# Reading a minibinder's interface with a bacterial P-II protein

Our target was a bacterial nitrogen regulator of the P-II family.

Target sequence: MKMILTYLPPYRLDRVTRALEHVEGFTGMTVTPARGFGREKLEDDARDVRDQLDDFTPTVRVEAVVSDDRAEAVVQAVLAAAHTGARGDGKIFVLPVEDGVRIKTKARGPRAV

Starting minibinder, 63 residues: SDEERVAALAVAAFREKYGPDVPYRILSVDPMRPARREYLVMIPARTPEGRPIVFASVENARN

Co-folded model of the target and the binder:
């Protein structure tokens, strides 16, 4: 199993959630509001004084656990939906998931997805 | 309140993109950057094809 961990600008979330619903084998995702800080923030000094006090920017975290054979399809769907080429497009991380348990059924491993 | 103001702004942005007849609800209004009176608004909706999406908008209560 893999976790597809994605950080996105909020204005791209609808495109990404729509794209993920079309991926075969996709079973669900968790969406979390977040605040991000990165190197690109340090390079932009056109902000007003109030922005200098708010170094972290709104972002959204999307988590999806999928089977190993679906991970690349999910990555490509997110990438296609989110990519603009501009700063702040976000990042995708693919993490191995050692084990999972579905609490309702107590099913373990791939059946927990 | 700030929350009511930014929710109204986010719904207006949602309707501009998806039209007046797409079913939606406001899931959350989360404070973000306090110096800007800024909030993240999450709006789950159903596309005309019946697919779930989540629209997110960052709004300032001063707008």
């Amino acid at each position: 199993m893999k976790m597809i961990l994605t950080y996105l600008p909020p204005y791209r979330l609808d495109r990404v959630t729509r794209a993920l619903e079309h991926v075969e084998g996709f079973t669900g995702m968790t969406v979390t509001p977040a605040r991000g800080f990165g190197r690109e923030k340090l390079e932009d000094d056109a902000r007003d004084v109030r922005d200098q006090l708010d170094d972290f920017t709104p972002t959204v975290r999307v988590e999806a656990v999928v089977s190993d054979d679906r991970a690349e399809a999910v990555v490509q769907a997110v990438l296609a939906a989110a990519h603009t080429g501009a700063r702040g497009d976000g990042k995708i991380f693919v993490l191995p998931v050692e084990d999972g348990v579905r609490i309702k059924t107590k099913a373990r491993g791939p059946r927990a997805v | 309140s700030d929350e009511e103001r930014v929710a109204a702004l986010a719904v207006a942005a949602f309707r501009e993109k998806y039209g007046p007849d797409v079913p939606y609800r406001i899931l959350s209004v989360d404070p973000m950057r306090p110096a800007r009176r800024e909030y993240l608004v999450m709006i789950p909706a159903r596309t005309p094809e019946g697919r779930p999406i989540v629209f997110a908008s960052v709004e300032n209560a001063r707008n």

All the structures and binding effects here were model predictions, and experiments might show something different.

The starting design laid its third strand, around residues 51 to 58, along the target's helical stretch from P10 to H22. Its first two strands covered the target's V31 to R35 and P58 to V60. A binder loop reached toward the target's D51 and D54, while the binder's first helix met the target's D14. Each mutant was compared with the running best.

## The loop facing D51 and D54

We began with A35W, in the binder's loop, where alanine made a backbone hydrogen bond to the target's D54. The mutant ranked worse. The model could not place it with confidence, so we can only suspect that a bulky indole suited this charged patch poorly.

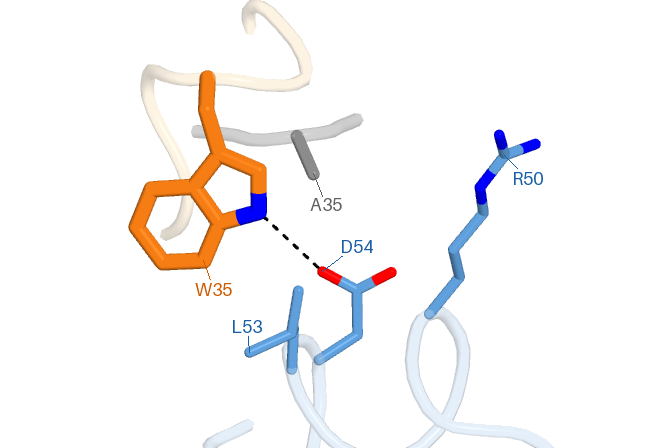
The A35W swap near the target's R50, L53 and D54, with the old side chain gray, the new one orange and target residues blue. Dashes in these pictures mark polar contacts in a single prediction; the text counts only contacts that most of the models share.

Next door, R36T replaced an arginine that formed a salt bridge with the target's D51. This also ranked worse, and its placement was uncertain. Threonine is short and neutral, so losing the charge pair was a plausible cause.

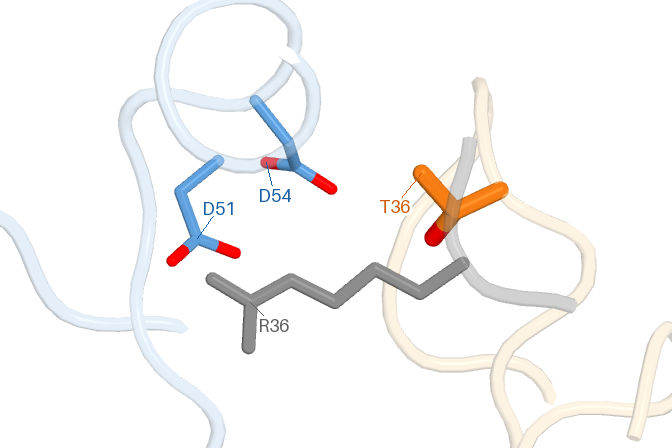
The R36T swap, with the target's D51 and D54.

A35K returned to the alanine whose backbone bonded to the target's D54. By the model, this mutant was more likely to bind, and it became the running best. Lysine lay against D54 and formed a salt bridge with D51, while the binder's R36 lost its own bridge there. A flexible, positive side chain probably suited these acidic neighbors.

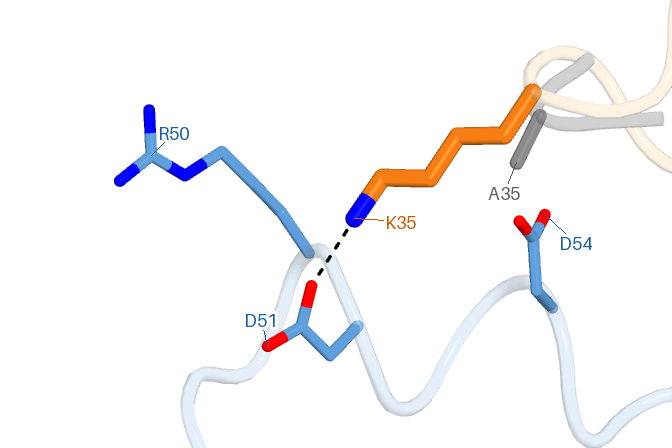
The A35K swap beside the target's R50, D51 and D54.

## The strands and their connecting loop

On the binder's third strand, I53F changed an isoleucine that rested against the target's R18. It ranked better and was carried forward along with K35. The ring touched the target's D14, T17 and R18, suggesting that a broader side chain covered this helix face more fully. Elsewhere, the binder's E38 gained contact with the target's P58, while its K35 and E49 lost their salt bridges to D51 and R18.

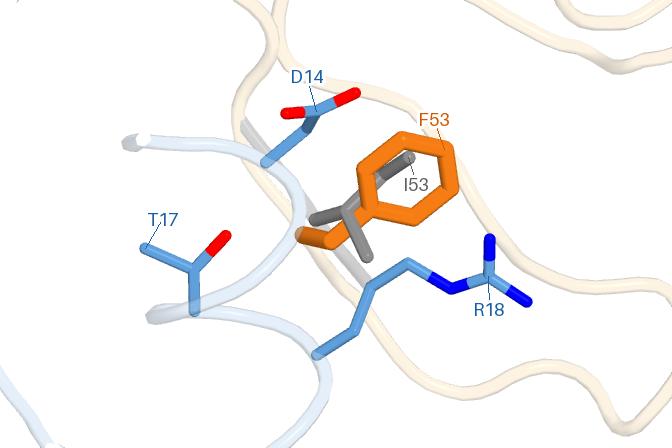
The I53F swap along the target's D14, T17 and R18.

L40P, in the second strand, replaced a leucine nestled against the target's P10 and P33. The mutant ranked far worse, with no reliable binding arrangement. Proline lacks both leucine's reach and a backbone NH, so it may have removed a hydrophobic contact and disturbed the strand at once.

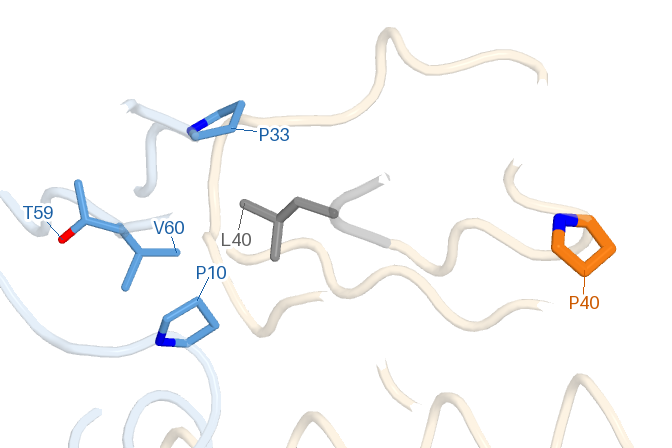
The L40P swap, laid onto the earlier design's pose, with the target's P10, P33, T59 and V60.

K35G removed the loop lysine, which by now only grazed the target's R50, L53 and D54. The model judged it less likely to bind. Glycine kept no lasting contact, and the binder's E38 lost touch with the target's P58. Perhaps lysine's charge helped even without a steady salt bridge, or glycine loosened the loop.

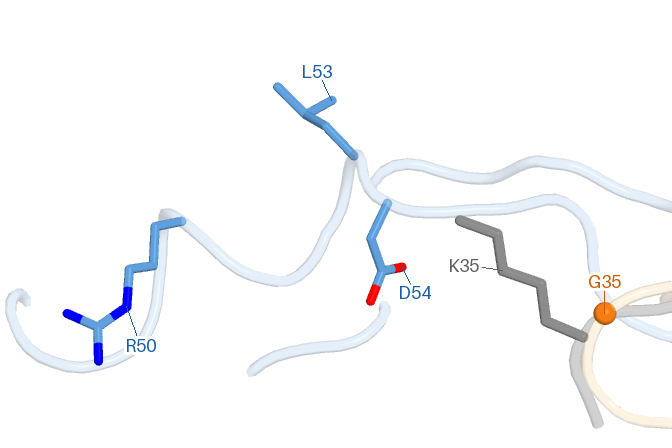
The K35G swap near the target's R50, L53 and D54.

Then came E38Y, at the second-strand glutamate that leaned on the target's P58. It ranked far worse. Aromatic rings often stack well against proline, but no trustworthy pose emerged here, and the contacts left the drop unexplained.

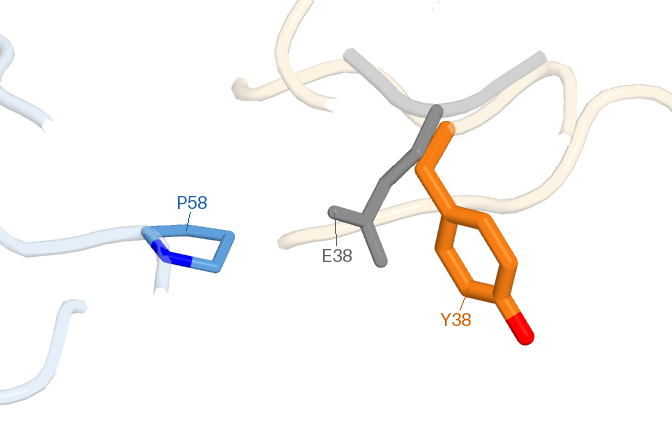
The E38Y swap beside the target's P58.

Farther along that strand, P44F changed a proline that had no persistent contact with the target. This one ranked better, and F44 joined K35 and F53 in the running best. Phenylalanine made no persistent contact either, so the interface offered no explanation. One possibility is that restoring a backbone NH steadied the binder's own sheet.

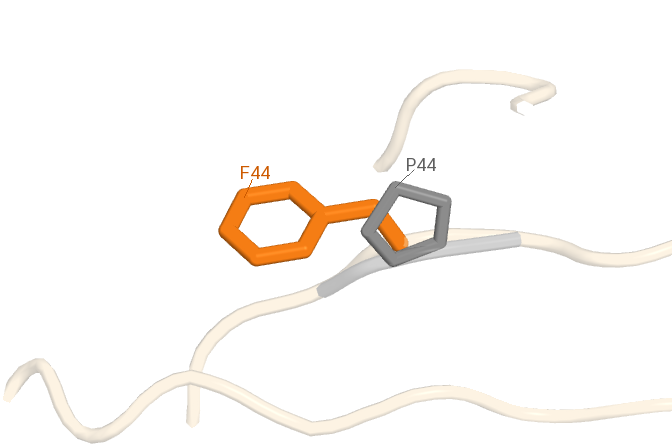
The P44F swap, with no target residue close enough to be drawn.

A56W altered the third-strand alanine tucked against the target's P10 and L13. By the model, the mutant was far less likely to bind. It had no dependable pose, and the simplest inference was that tryptophan needed more room than this spot offered.

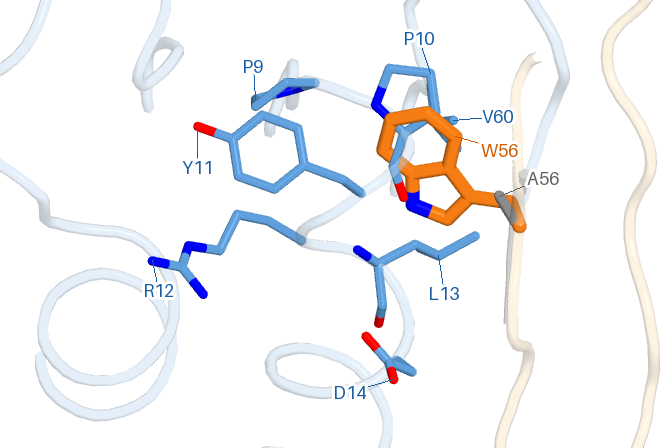
The A56W swap, laid onto the earlier design's pose, with the target's P9 through D14 and V60.

In the first strand, R33Y replaced an arginine lying against the target's D54. It ranked far worse. Yet tyrosine still touched D54, reached the target's F56 and hydrogen-bonded to that residue's backbone. Those additions may have mattered less than losing a positive charge beside an aspartate.

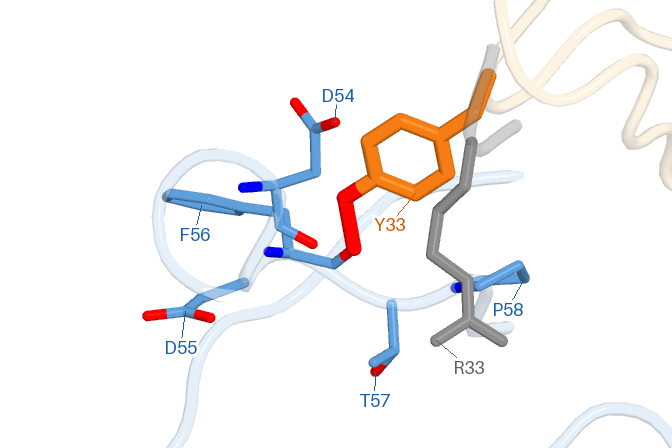
The R33Y swap, with the target's D54, D55, F56, T57 and P58.

F53H revisited the binder's phenylalanine, which at this stage touched the target's D14 and R18. The model rated binding far less likely. Histidine kept R18 but lost D14, although the binder's R51 gained a contact with the target's E21. Like the original isoleucine, this smaller residue seemed to cover less of the helix, and its polarity may have cost something too.

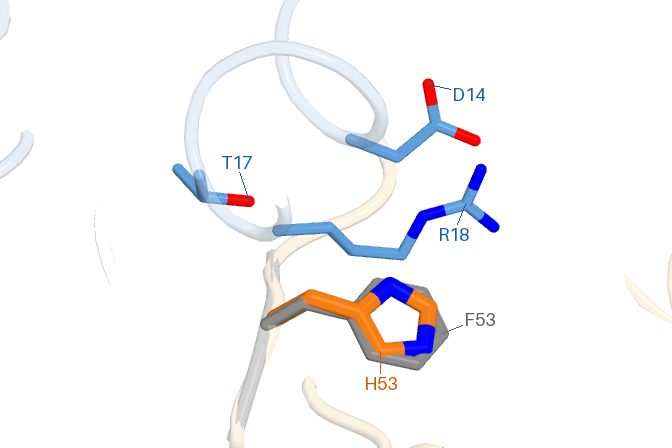
The F53H swap along the target's D14, T17 and R18.

P31Q changed a first-strand proline whose backbone hydrogen-bonded to the target's R35. The mutant ranked about the same, so we kept proline. Glutamine preserved the bond, which probably explained the tolerance, since a main-chain contact can survive a change of side chain.

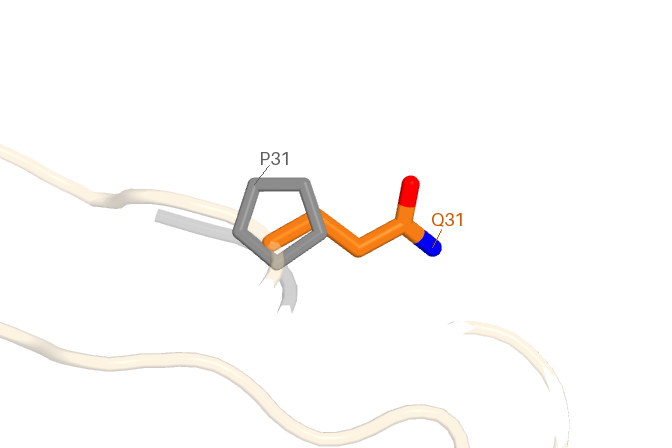
The P31Q swap, with no target residue near enough to be drawn.

With A56K, we returned to the binder's alanine against the target's P10 and L13. It ranked far worse and could not be positioned reliably. Lysine and tryptophan differ greatly in chemistry, but both are much larger than alanine, which pointed to limited space. Burying a charge may have added to the cost.

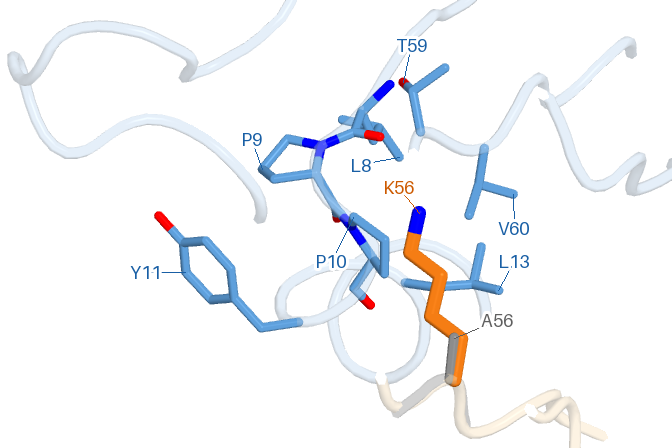
The A56K swap, laid onto the earlier design's pose, among the target's L8, P9, P10, Y11, L13, T59 and V60.

R33K again replaced the binder's arginine next to the target's D54. The predicted likelihood of binding was essentially unchanged, and arginine stayed. Lysine maintained the D54 contact, and the binder's R51 picked up a contact with the target's E21. Taken with the tyrosine result, this suggested that position 33 favored a long, positive side chain, with either basic residue serving.

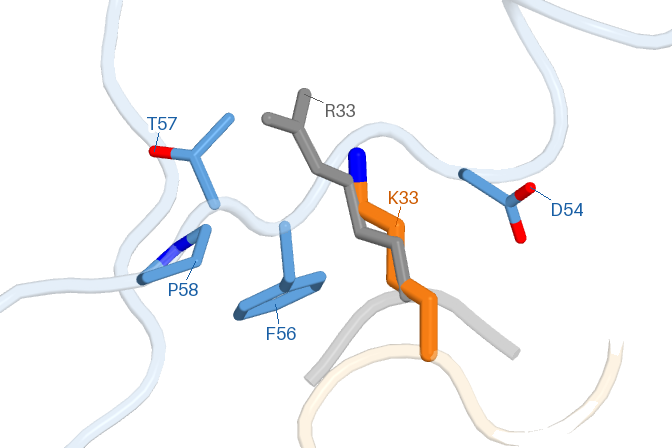
The R33K swap beside the target's D54, F56, T57 and P58.

One residue back, M32Y exchanged a methionine that sat against the target's R35 and P58. This ranked far worse. Tyrosine retained those partners, touched the target's T57 and hydrogen-bonded to the backbone of its F56. However, the binder's R36 lost a salt bridge it had by then formed with the target's D54. The rigid ring may have shifted the nearby loop where flexible methionine had not.

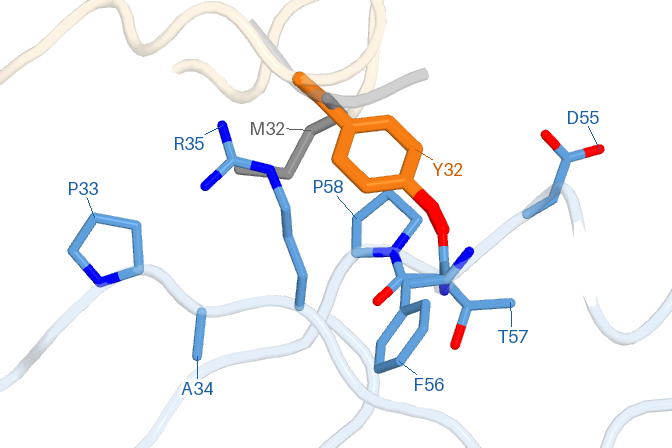
The M32Y swap, with the target's P33 to R35 and D55 to P58.

## Around the target helix from D14 to H22

R51N shortened a third-strand arginine that hydrogen-bonded to the backbone of the target's E21 and lay against its H22. By the model, the mutant was far less likely to bind. Its pose was too uncertain to read, but asparagine presumably lacked the reach and charge to hold this end of the helix.

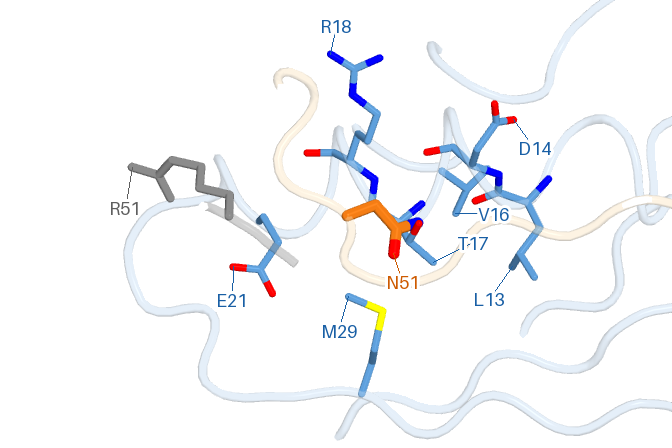
The R51N swap, laid onto the earlier design's pose, with the target's L13, D14, V16, T17, R18, E21 and M29.

In the binder's first helix, Y18M replaced a tyrosine that both touched the target's D14 and hydrogen-bonded to it. It ranked worse. Methionine stayed in contact but had no hydroxyl to make the bond, a likely reason for the decline. The salt bridge between the binder's R36 and the target's D54 also disappeared.

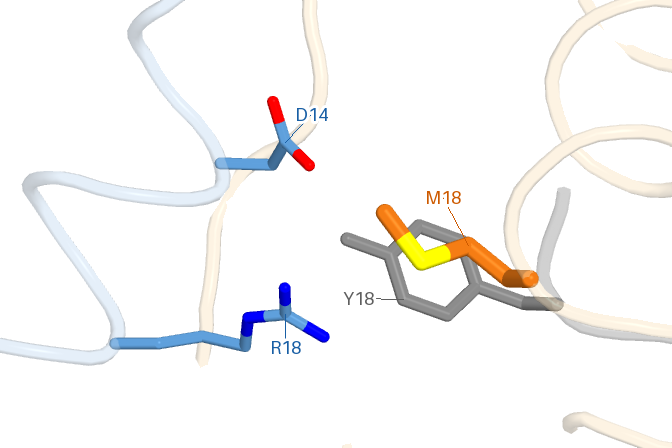
The Y18M swap near the target's D14 and R18.

## The whole interface

The best design overall carried A35K, I53F and P44F. It ranked far better than the start, and the model was confident in its interface.

Final sequence: SDEERVAALAVAAFREKYGPDVPYRILSVDPMRPKRREYLVMIFARTPEGRPFVFASVENARN

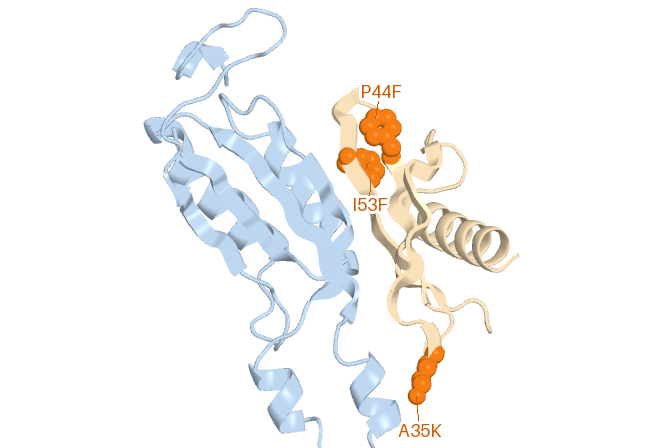
The final complex, with the target pale blue, the binder pale orange and the side chains that differ from the start shown as orange spheres.

So what did this target want from a binder? Along the target helix, the predictions favored a broad, nonpolar ring at binder position 53, a long arginine at 51 and a small residue at 56. The target's D14 was a hub, meeting the binder's K17 through a salt bridge, Y18 through a hydrogen bond and V54 through the backbone. Of these, only Y18 was varied, and its hydroxyl appeared worth keeping.

Across the target's P10, P33 and P58, the predictions favored retaining the binder's L40, M32 and E38, with the untested M42 and V58 adding hydrophobic contact. Near the target's acidic D51 and D54, they favored positive side chains at binder positions 33, 35 and 36. Position 31 tolerated glutamine, and position 44 preferred phenylalanine to proline without steadily touching the target.

The predictions argued against large residues at binder position 56, histidine at 53, proline at 40, glycine or tryptophan at 35, and tyrosine at 32, 33 or 38. At 32 and 33, tyrosine made new contacts and still ranked far worse, so a side chain's shape and charge seemed to matter more than how much of the target it touched.